Target, a bacterial CRM domain-containing protein: MLTGKQKRHLRALGHSLKPIIQIGKKEIEEALINEVNAALEHHELIKVKLLESCMLDKHESSEMLARACNAQVAQILGRTFLLYRPAETPVIVLPAAAKPARAQS

Starting binder, a nanobody (VHH): QVQLQESGGGLVQAGGSLRLSCAASGTTSRIVVMGWYRQAPGKEREFVATINKYGNTTYADSVKGRFTISRDNAKNTVYLQMNSLKPEDTAVYYCAVYELGSTKLLYWGQGTQVTVSS

Computed backbone of the complex, before any changes:
């Protein structure tokens, strides 16, 4: 699970991303799942947009896609959300969740 | 539409085990995620575990190493094996299912009570 610090890092990286996945009135189909998986493999962090024509709840759809694609939601903002899945060899480096006492060892 | 039938809850002593089951019926061909959530008295409903159609599992930190989620795709059934139960695990456990292409993506079971006594 992502820590709050790691989510803040991903949100900063995601601020300038353009949505490369858009969900319209076609709902979520198997082809969309495949597209999201491919995008995550290439980019690790992607922005998804629910178009105005999409009637799906953003919280349910973001959780569904994250779970279906073995990914995590880093942010929900308006009608967009960020999905994160590290590649086998990660490019995005996340901050460590080290405790202060452990940092001395 | 998807209907969920939960079973396996009950009263168990701390350190004991329970196995929850949730069978999905109806239009089940479009289910992509099955899972479990729980709600203790006076608390918000919280995530416990999910499994997707590819077998990828995710667990809440509080249950990791003690609980195991699994599924039988032929029966459209998800299981939660709960070991080393603690009084803090006492809650109503809800089966949850995510379905493709519906205006209603998320379906909930009626819940089953799990009570862990010290």
């Amino acid at each position: 699970m992502l820590t709050g610090k790691q989510k803040r890092h991903l949100r900063a990286l995601g601020h300038s991303l353009k949505p490369i996945i858009q969900i319209g009135k076609k709902e979520i189909e198997e082809a969309l799942i495949n597209e999201v998986n491919a995008a995550l493999e290439h980019h690790e962090l992607i922005k998804v947009k629910l178009l105005e024509s999409c009637m799906l709840d953003k919280h349910e759809s973001s959780e569904m896609l994250a779970r279906a694609c073995n990914a995590q939601v880093a942010q929900i903002l308006g009608r967009t959300f960020l999905l994160y899945r590290p590649a086998e060899t990660p490019v995005i480096v996340l901050p460590a969740a080290a405790k202060p006492a452990r940092a001395q060892s | 539409q998807v209907q969920l039938q939960e079973s396996g809850g009950g009263l168990v002593q701390a350190g004991g085990s329970l196995r929850l089951s949730c069978a999905a019926s109806g239009t089940t061909s479009r289910i992509v995620v099955m899972g479990w959530y729980r709600q203790a008295p006076g608390k918000e409903r919280e995530f416990v575990a999910t499994i997707n159609k590819y077998g990828n599992t995710t667990y809440a930190d509080s249950v990791k190493g003690r609980f195991t989620i699994s599924r039988d795709n032929a029966k459209n059934t998800v299981y939660l094996q709960m070991n080393s139960l603690k009084p803090e695990d006492t809650a109503v456990y809800y089966c949850a299912v995510y379905e493709l292409g519906s205006t209603k993506l998320l379906y909930w079971g009626q819940g089953t009570q799990v009570t862990v006594s010290s």

The site centers on the target's helical stretch from Glu60 to Ala68, with Glu30, Ile33 and nearby loops alongside. The binder meets it with all three CDRs and with framework residues Tyr37 and Phe47. Numbering is sequential along each chain and follows no antibody scheme. Every structure and binding effect here is computed, not measured. Each variant is built on the incumbent, the best design so far, and compared with it.

With the starting design as the baseline, Y59K plus S102D sharply lowers predicted affinity. Binder Tyr59 in CDR2 only grazes target Met1, and Ser102 in CDR3 grazes target Glu27 and Leu56. The variant has no reliable pose. An aspartate near Glu27 could be repelled, but the two substitutions cannot be separated here.

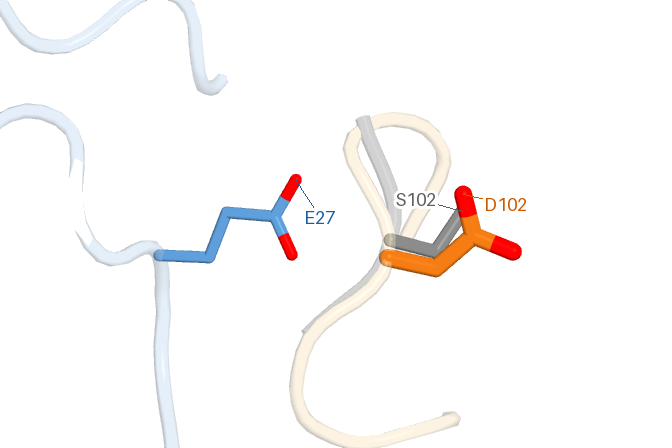
S102D near target Glu27, laid onto the incumbent's pose, with the old side chain gray, the new one orange and target residues blue. Throughout, dashed lines are the polar contacts of just the one model drawn; a bond that most other predictions lack is treated as absent in the text.

Bottom line on T58D: much poorer predicted binding. Binder Thr58 in CDR2 lightly touches target Met1, Arg67 and Asn70. Aspartate could in principle pair with the arginine, but no dependable pose emerges, and the old contacts do not explain the loss.

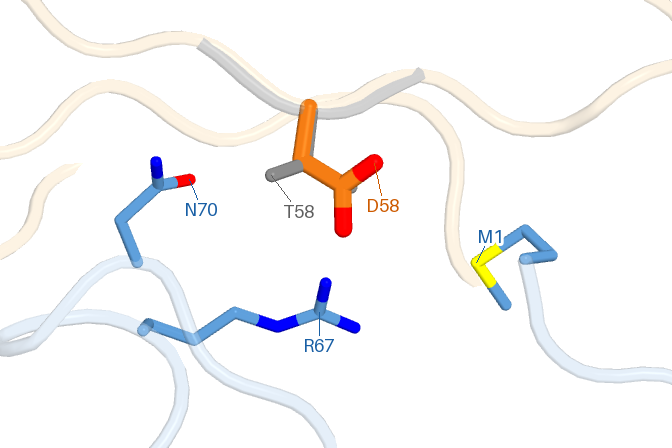
T58D overlaid on the incumbent's pose, with target Met1, Arg67 and Asn70.

V33F with L106D is expected to come out far behind the incumbent. Binder Val33 in CDR1 packs against target Arg67 and Ala68, while Leu106 in CDR3 brushes target Glu60. The variant cannot be placed with confidence. The ring may crowd the helix, the aspartate may repel Glu60, or both.

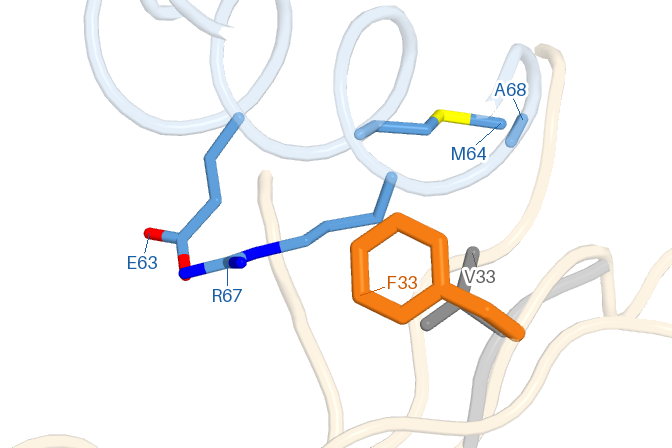
V33F overlaid on the incumbent's pose, with target Glu63, Met64, Arg67 and Ala68.

When introduced into this binder, Y98N severely impairs predicted binding. Binder Tyr98 in CDR3 hydrogen-bonds to target Glu63 and lies against Glu63 and Met64. No convincing pose remains with asparagine, which probably lacks both the reach for that bond and the ring's packing surface.

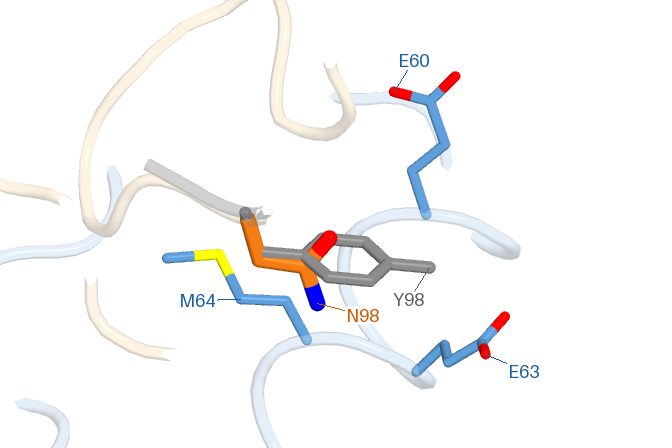
Y98N overlaid on the incumbent's pose, with target Glu60, Glu63 and Met64.

For T58K with Y59K, computed affinity is far down. Both CDR2 residues make only glancing contacts beforehand, and the variant has no trustworthy pose. Two lysines near target Arg67 may be electrostatically unfavorable, though neither is tested alone.

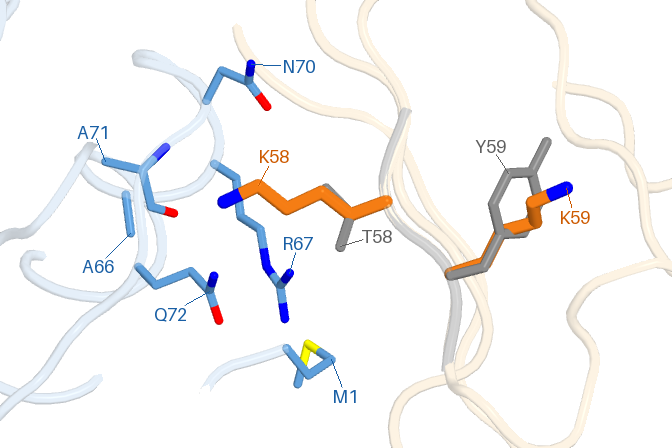
T58K and Y59K overlaid on the incumbent's pose, with target residues including Met1, Arg67 and Asn70.

Relative to the incumbent, L100I plus L105I greatly lowers predicted affinity. In CDR3, Leu100 nestles among target Ile28, Glu29, Glu30, Ile33 and Met64, and Leu105 rests on target Leu56, Glu60, Ser61 and Met64. The variant finds no secure pose. Isoleucine is just as hydrophobic but branches closer to the backbone, so shape likely matters at one or both positions.

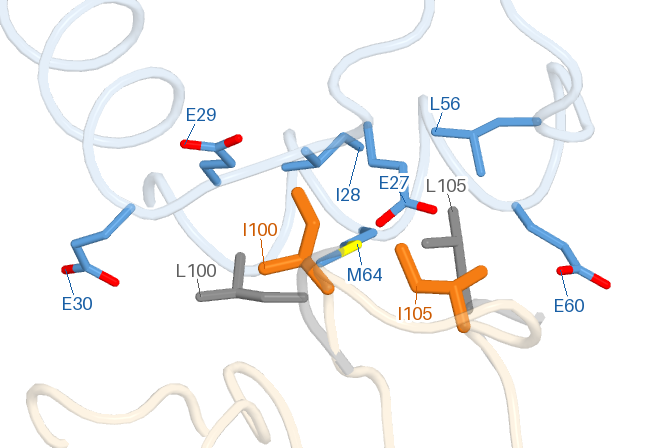
L100I and L105I overlaid on the incumbent's pose, with target residues including Ile28, Leu56, Glu60 and Met64.

The verdict on V33Q is much poorer predicted binding. The binder gives up valine's snug contact with target Arg67 and Ala68, and its placement becomes uncertain. Glutamine is longer and polar, so this spot probably suits a compact, nonpolar side chain.

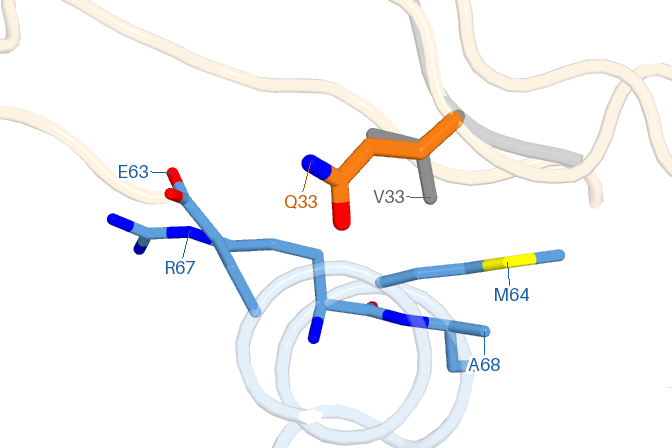
V33Q overlaid on the incumbent's pose, with target Glu63, Met64, Arg67 and Ala68.

L100R is predicted to finish far behind the incumbent, and it yields no reliable pose. Target Glu29 and Glu30 might seem to invite arginine, but binder Leu100 also contacts target Ile28, Ile33 and Met64. A long, charged side chain presumably fits that nonpolar patch poorly.

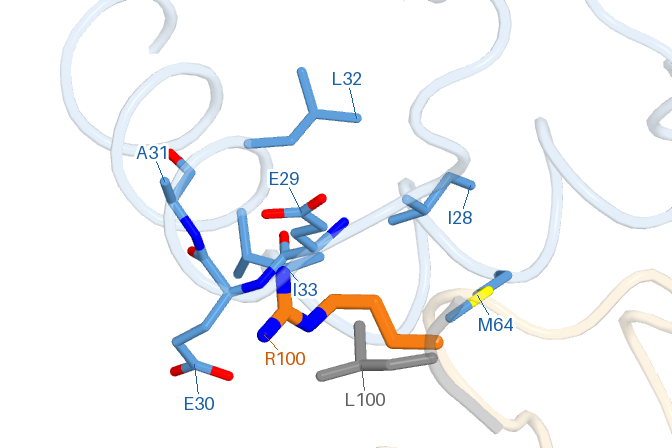
L100R overlaid on the incumbent's pose, with target residues including Ile28, Glu29, Glu30, Ile33 and Met64.

Introducing Y98R and S102N badly impairs modelled binding, leaving no credible pose. Arginine could in theory pair with target Glu63, but it removes the binder ring that lies on Met64. That reading agrees with Y98N, although the change at the lightly engaged Ser102 may contribute.

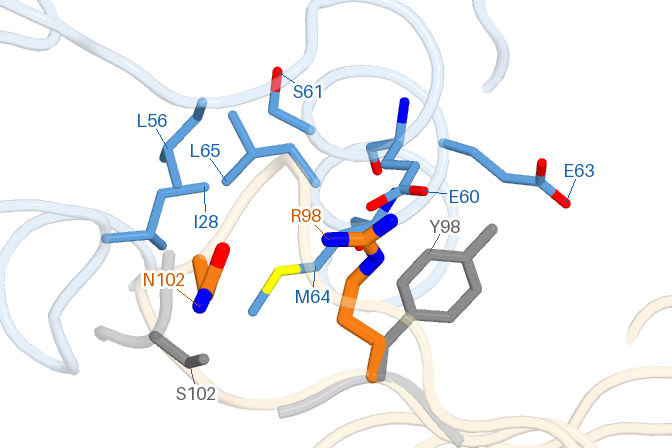
Y98R and S102N overlaid on the incumbent's pose, with target residues including Leu56, Glu60, Glu63 and Met64.

For Y54F, computed affinity is up. Binder Tyr54 in CDR2 skims target Glu30, Ile33, Asn34 and Ala68, whereas phenylalanine skims only Ala68. No new contact explains the gain, though shedding a hydroxyl with no steady partner may help. The variant becomes the incumbent.

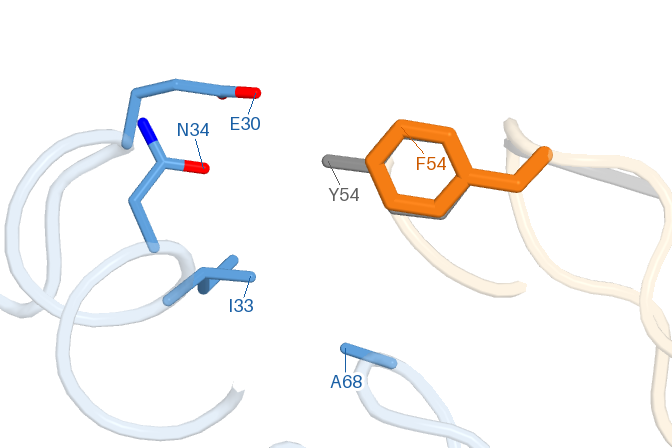
Y54F with target Glu30, Ile33, Asn34 and Ala68.

Against this new baseline, F54L steeply lowers predicted affinity, and no dependable pose remains. Binder Phe54's faint contact with target Ala68 hardly accounts for this. Since tyrosine and phenylalanine both support a pose, the aromatic ring may help shape CDR2.

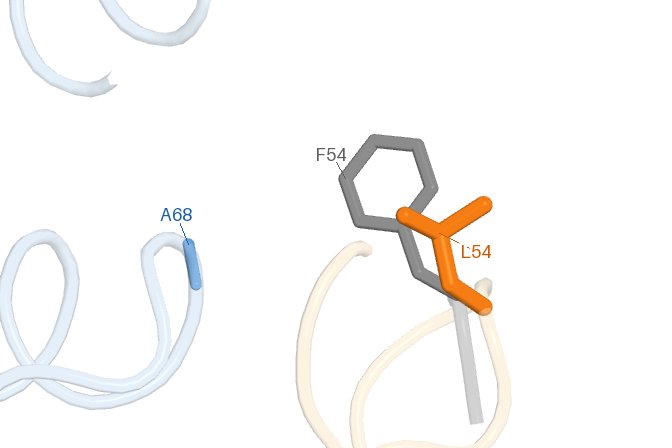
F54L overlaid on the incumbent's pose, with target Ala68.

Bottom line on T58D, now in the Phe54 background: improved predicted binding. Binder Thr58 only brushes target Arg67, while Asp58 forms a salt bridge with it, a plausible source of the gain. The same substitution fared very badly alongside Tyr54, so its effect depends on context in a way the contacts do not explain. Asp58 is carried forward.

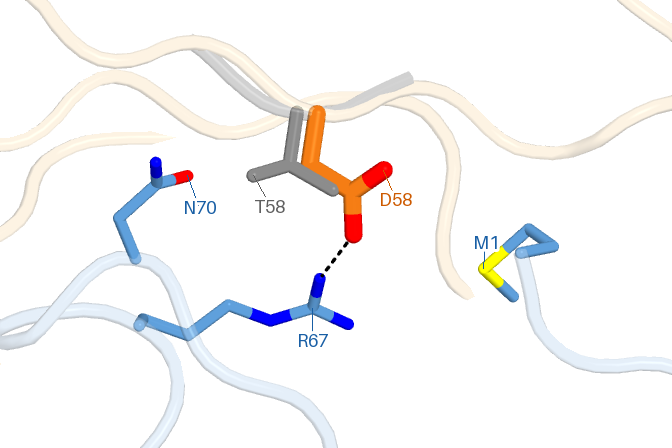
T58D with target Met1, Arg67 and Asn70.

N52W is expected to fall far behind the incumbent. Binder Asn52 in CDR2 hydrogen-bonds to the backbone of target Arg67 and Ala68, at the end of the helix. The variant has no convincing pose, probably because a bulky indole cannot reproduce the small amide's bonding geometry.

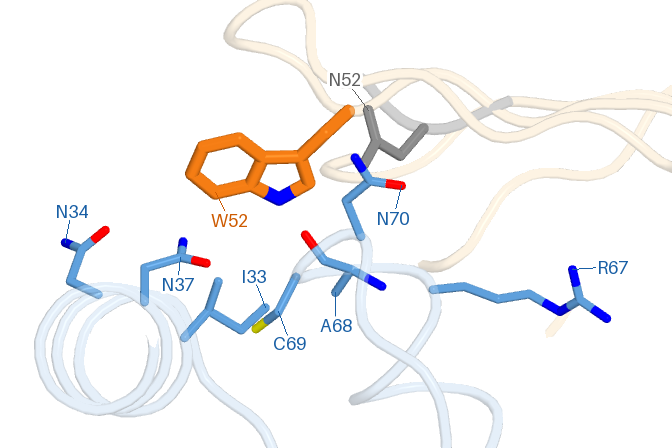
N52W with target residues including Asn37, Arg67, Ala68 and Asn70.

Placed in this binder, L106F strongly impairs predicted binding. In the incumbent, Leu106 packs against target Glu60, but with phenylalanine the pose is uncertain. A wider, rigid ring may not fit where the leucine does.

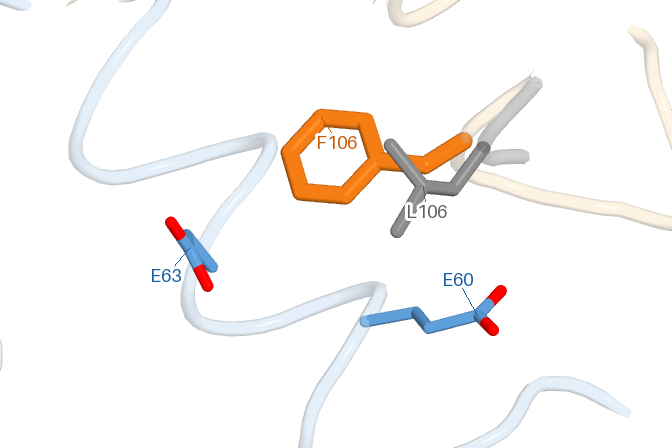
L106F overlaid on the incumbent's pose, with target Glu60 and Glu63.

For T50Y with E99R, computed affinity rises. In CDR2, Tyr50 packs against target Arg67 as threonine did, offering a broader face. In CDR3, Glu99 grazed target Met64, and Arg99 has no steady contact. Binder Tyr37 gains a hydrogen bond to Arg67, while Asp58 loses its salt bridge. Better packing around Arg67 may help, as may a more positive charge near an acidic surface, but neither substitution can take the credit alone. Both are carried forward.

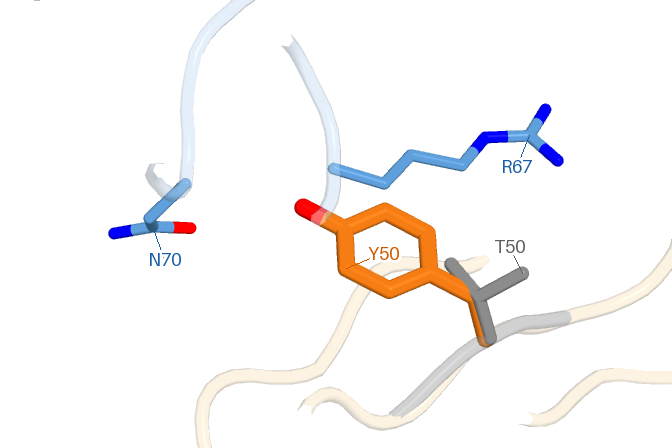
T50Y with target Arg67 and Asn70.

Measured against the updated incumbent, L105K greatly lowers predicted affinity. Binder Lys105 forms a salt bridge with target Glu27 and still touches Leu56 and Met64, but loses leucine's packing on Glu60 and Ser61. Binder Thr103 also lets go of target Leu56, and Leu106 of Glu60, although Phe54 gains contact with target Ile33. The new contacts apparently cannot pay for a loosened CDR3.

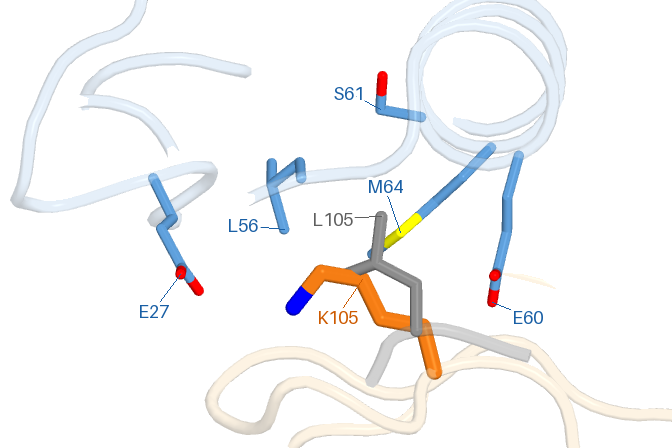
L105K with target Glu27, Leu56, Glu60, Ser61 and Met64.

The verdict on Y59L with L106Y is much poorer predicted binding. Binder Leu59 loses tyrosine's faint touch on target Met1. Tyr106 keeps the packing on target Glu60 and adds a hydrogen bond to Glu63, but binder Tyr37 loses its own bond to Glu63. Binder Val32 and Tyr98 also lose packing on target Met64 and Glu60, respectively. As with L106F, a ring here may disturb its neighbors, though Y59L could share the blame.

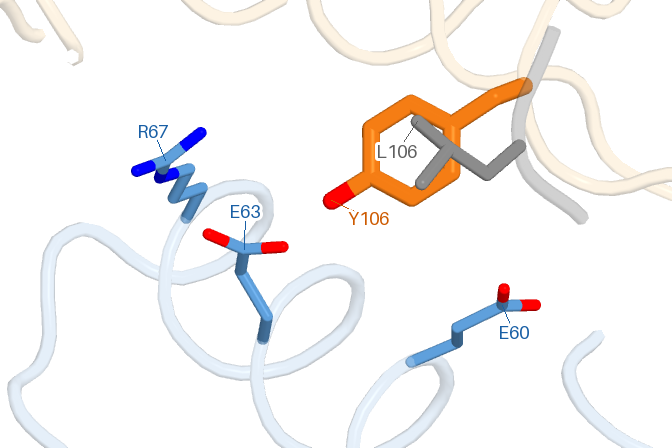
L106Y with target Glu60, Glu63 and Arg67.

Y59N is expected to come out about level with the incumbent, which stays in place. Binder Asn59 has no steady target contact, so the light touch on Met1 seems dispensable. This casts more suspicion on the partner substitutions in earlier variants at position 59, without clearing lysine or leucine there.

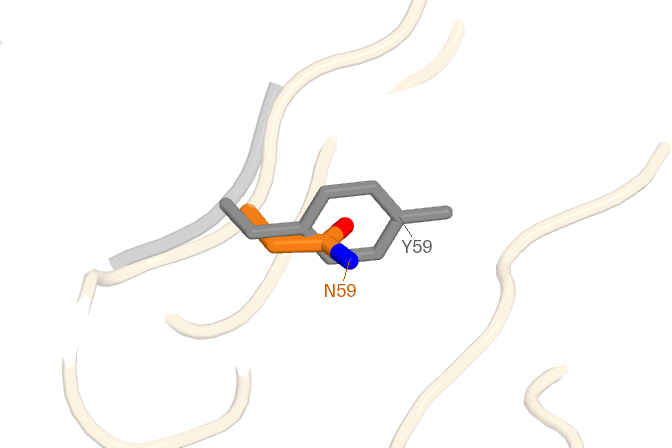
Y59N, with no target residue close enough to be drawn.

When introduced into this binder, Y50H impairs predicted binding. Binder His50 still packs against target Arg67 and adds a hydrogen bond to it. The Asp58 salt bridge returns, and binder Leu105 gains a backbone hydrogen bond to target Glu60. However, binder Tyr37 loses its bonds to target Glu63 and Arg67, and Tyr98 loses its bond to Glu63. That tyrosine network appears to be worth more than its replacements, and Tyr50 stays.

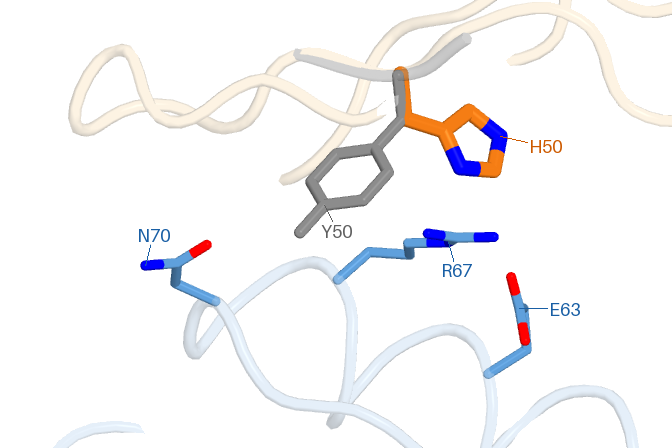
Y50H with target Glu63, Arg67 and Asn70.

The best design overall carries T50Y, Y54F, T58D and E99R. It has a confidently modelled interface and is predicted to bind far better than the start.

Final binder: QVQLQESGGGLVQAGGSLRLSCAASGTTSRIVVMGWYRQAPGKEREFVAYINKFGNTDYADSVKGRFTISRDNAKNTVYLQMNSLKPEDTAVYYCAVYRLGSTKLLYWGQGTQVTVSS

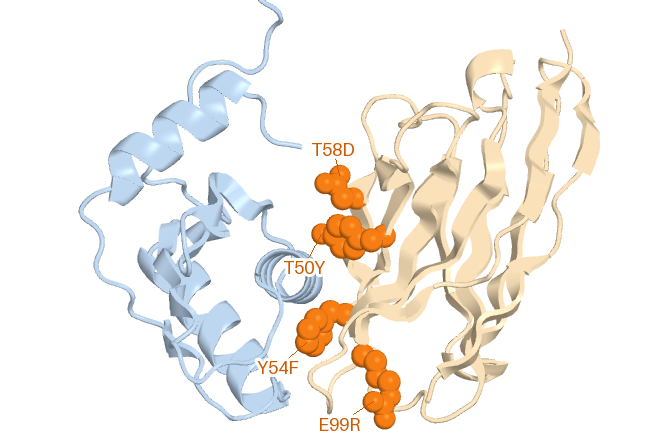
The whole final complex, with the target pale blue, the binder pale orange and side chains that differ from the start as orange spheres.

For this target, the predictions favor nonpolar packing around Met64 and a polar network around Glu63 and Arg67. On the binder, that means leucines at 100 and 105 flanking Met64, leucine at 106 against Glu60, and compact valines at 32 and 33. Tyr37 and Tyr98 supply hydrogen bonds to Glu63, Phe47 and Tyr50 lie against Arg67, and Asn52 holds the backbone at the helix end. Lys53, never varied, pairs with target Glu30. Phenylalanine is preferred at 54, and Asp58 helps in that background, although its salt bridge is absent from the final model. Arg99 is favored only as tested, together with Tyr50, and position 59 tolerates asparagine.

The predictions argue against charges at binder positions 100 and 105, larger side chains at 33 and 52, rings at 106, and loss of the ring at 54 or 98. They also disfavor gaining a salt bridge or hydrogen bond at the expense of CDR3 packing or the tyrosine bonds to target Glu63.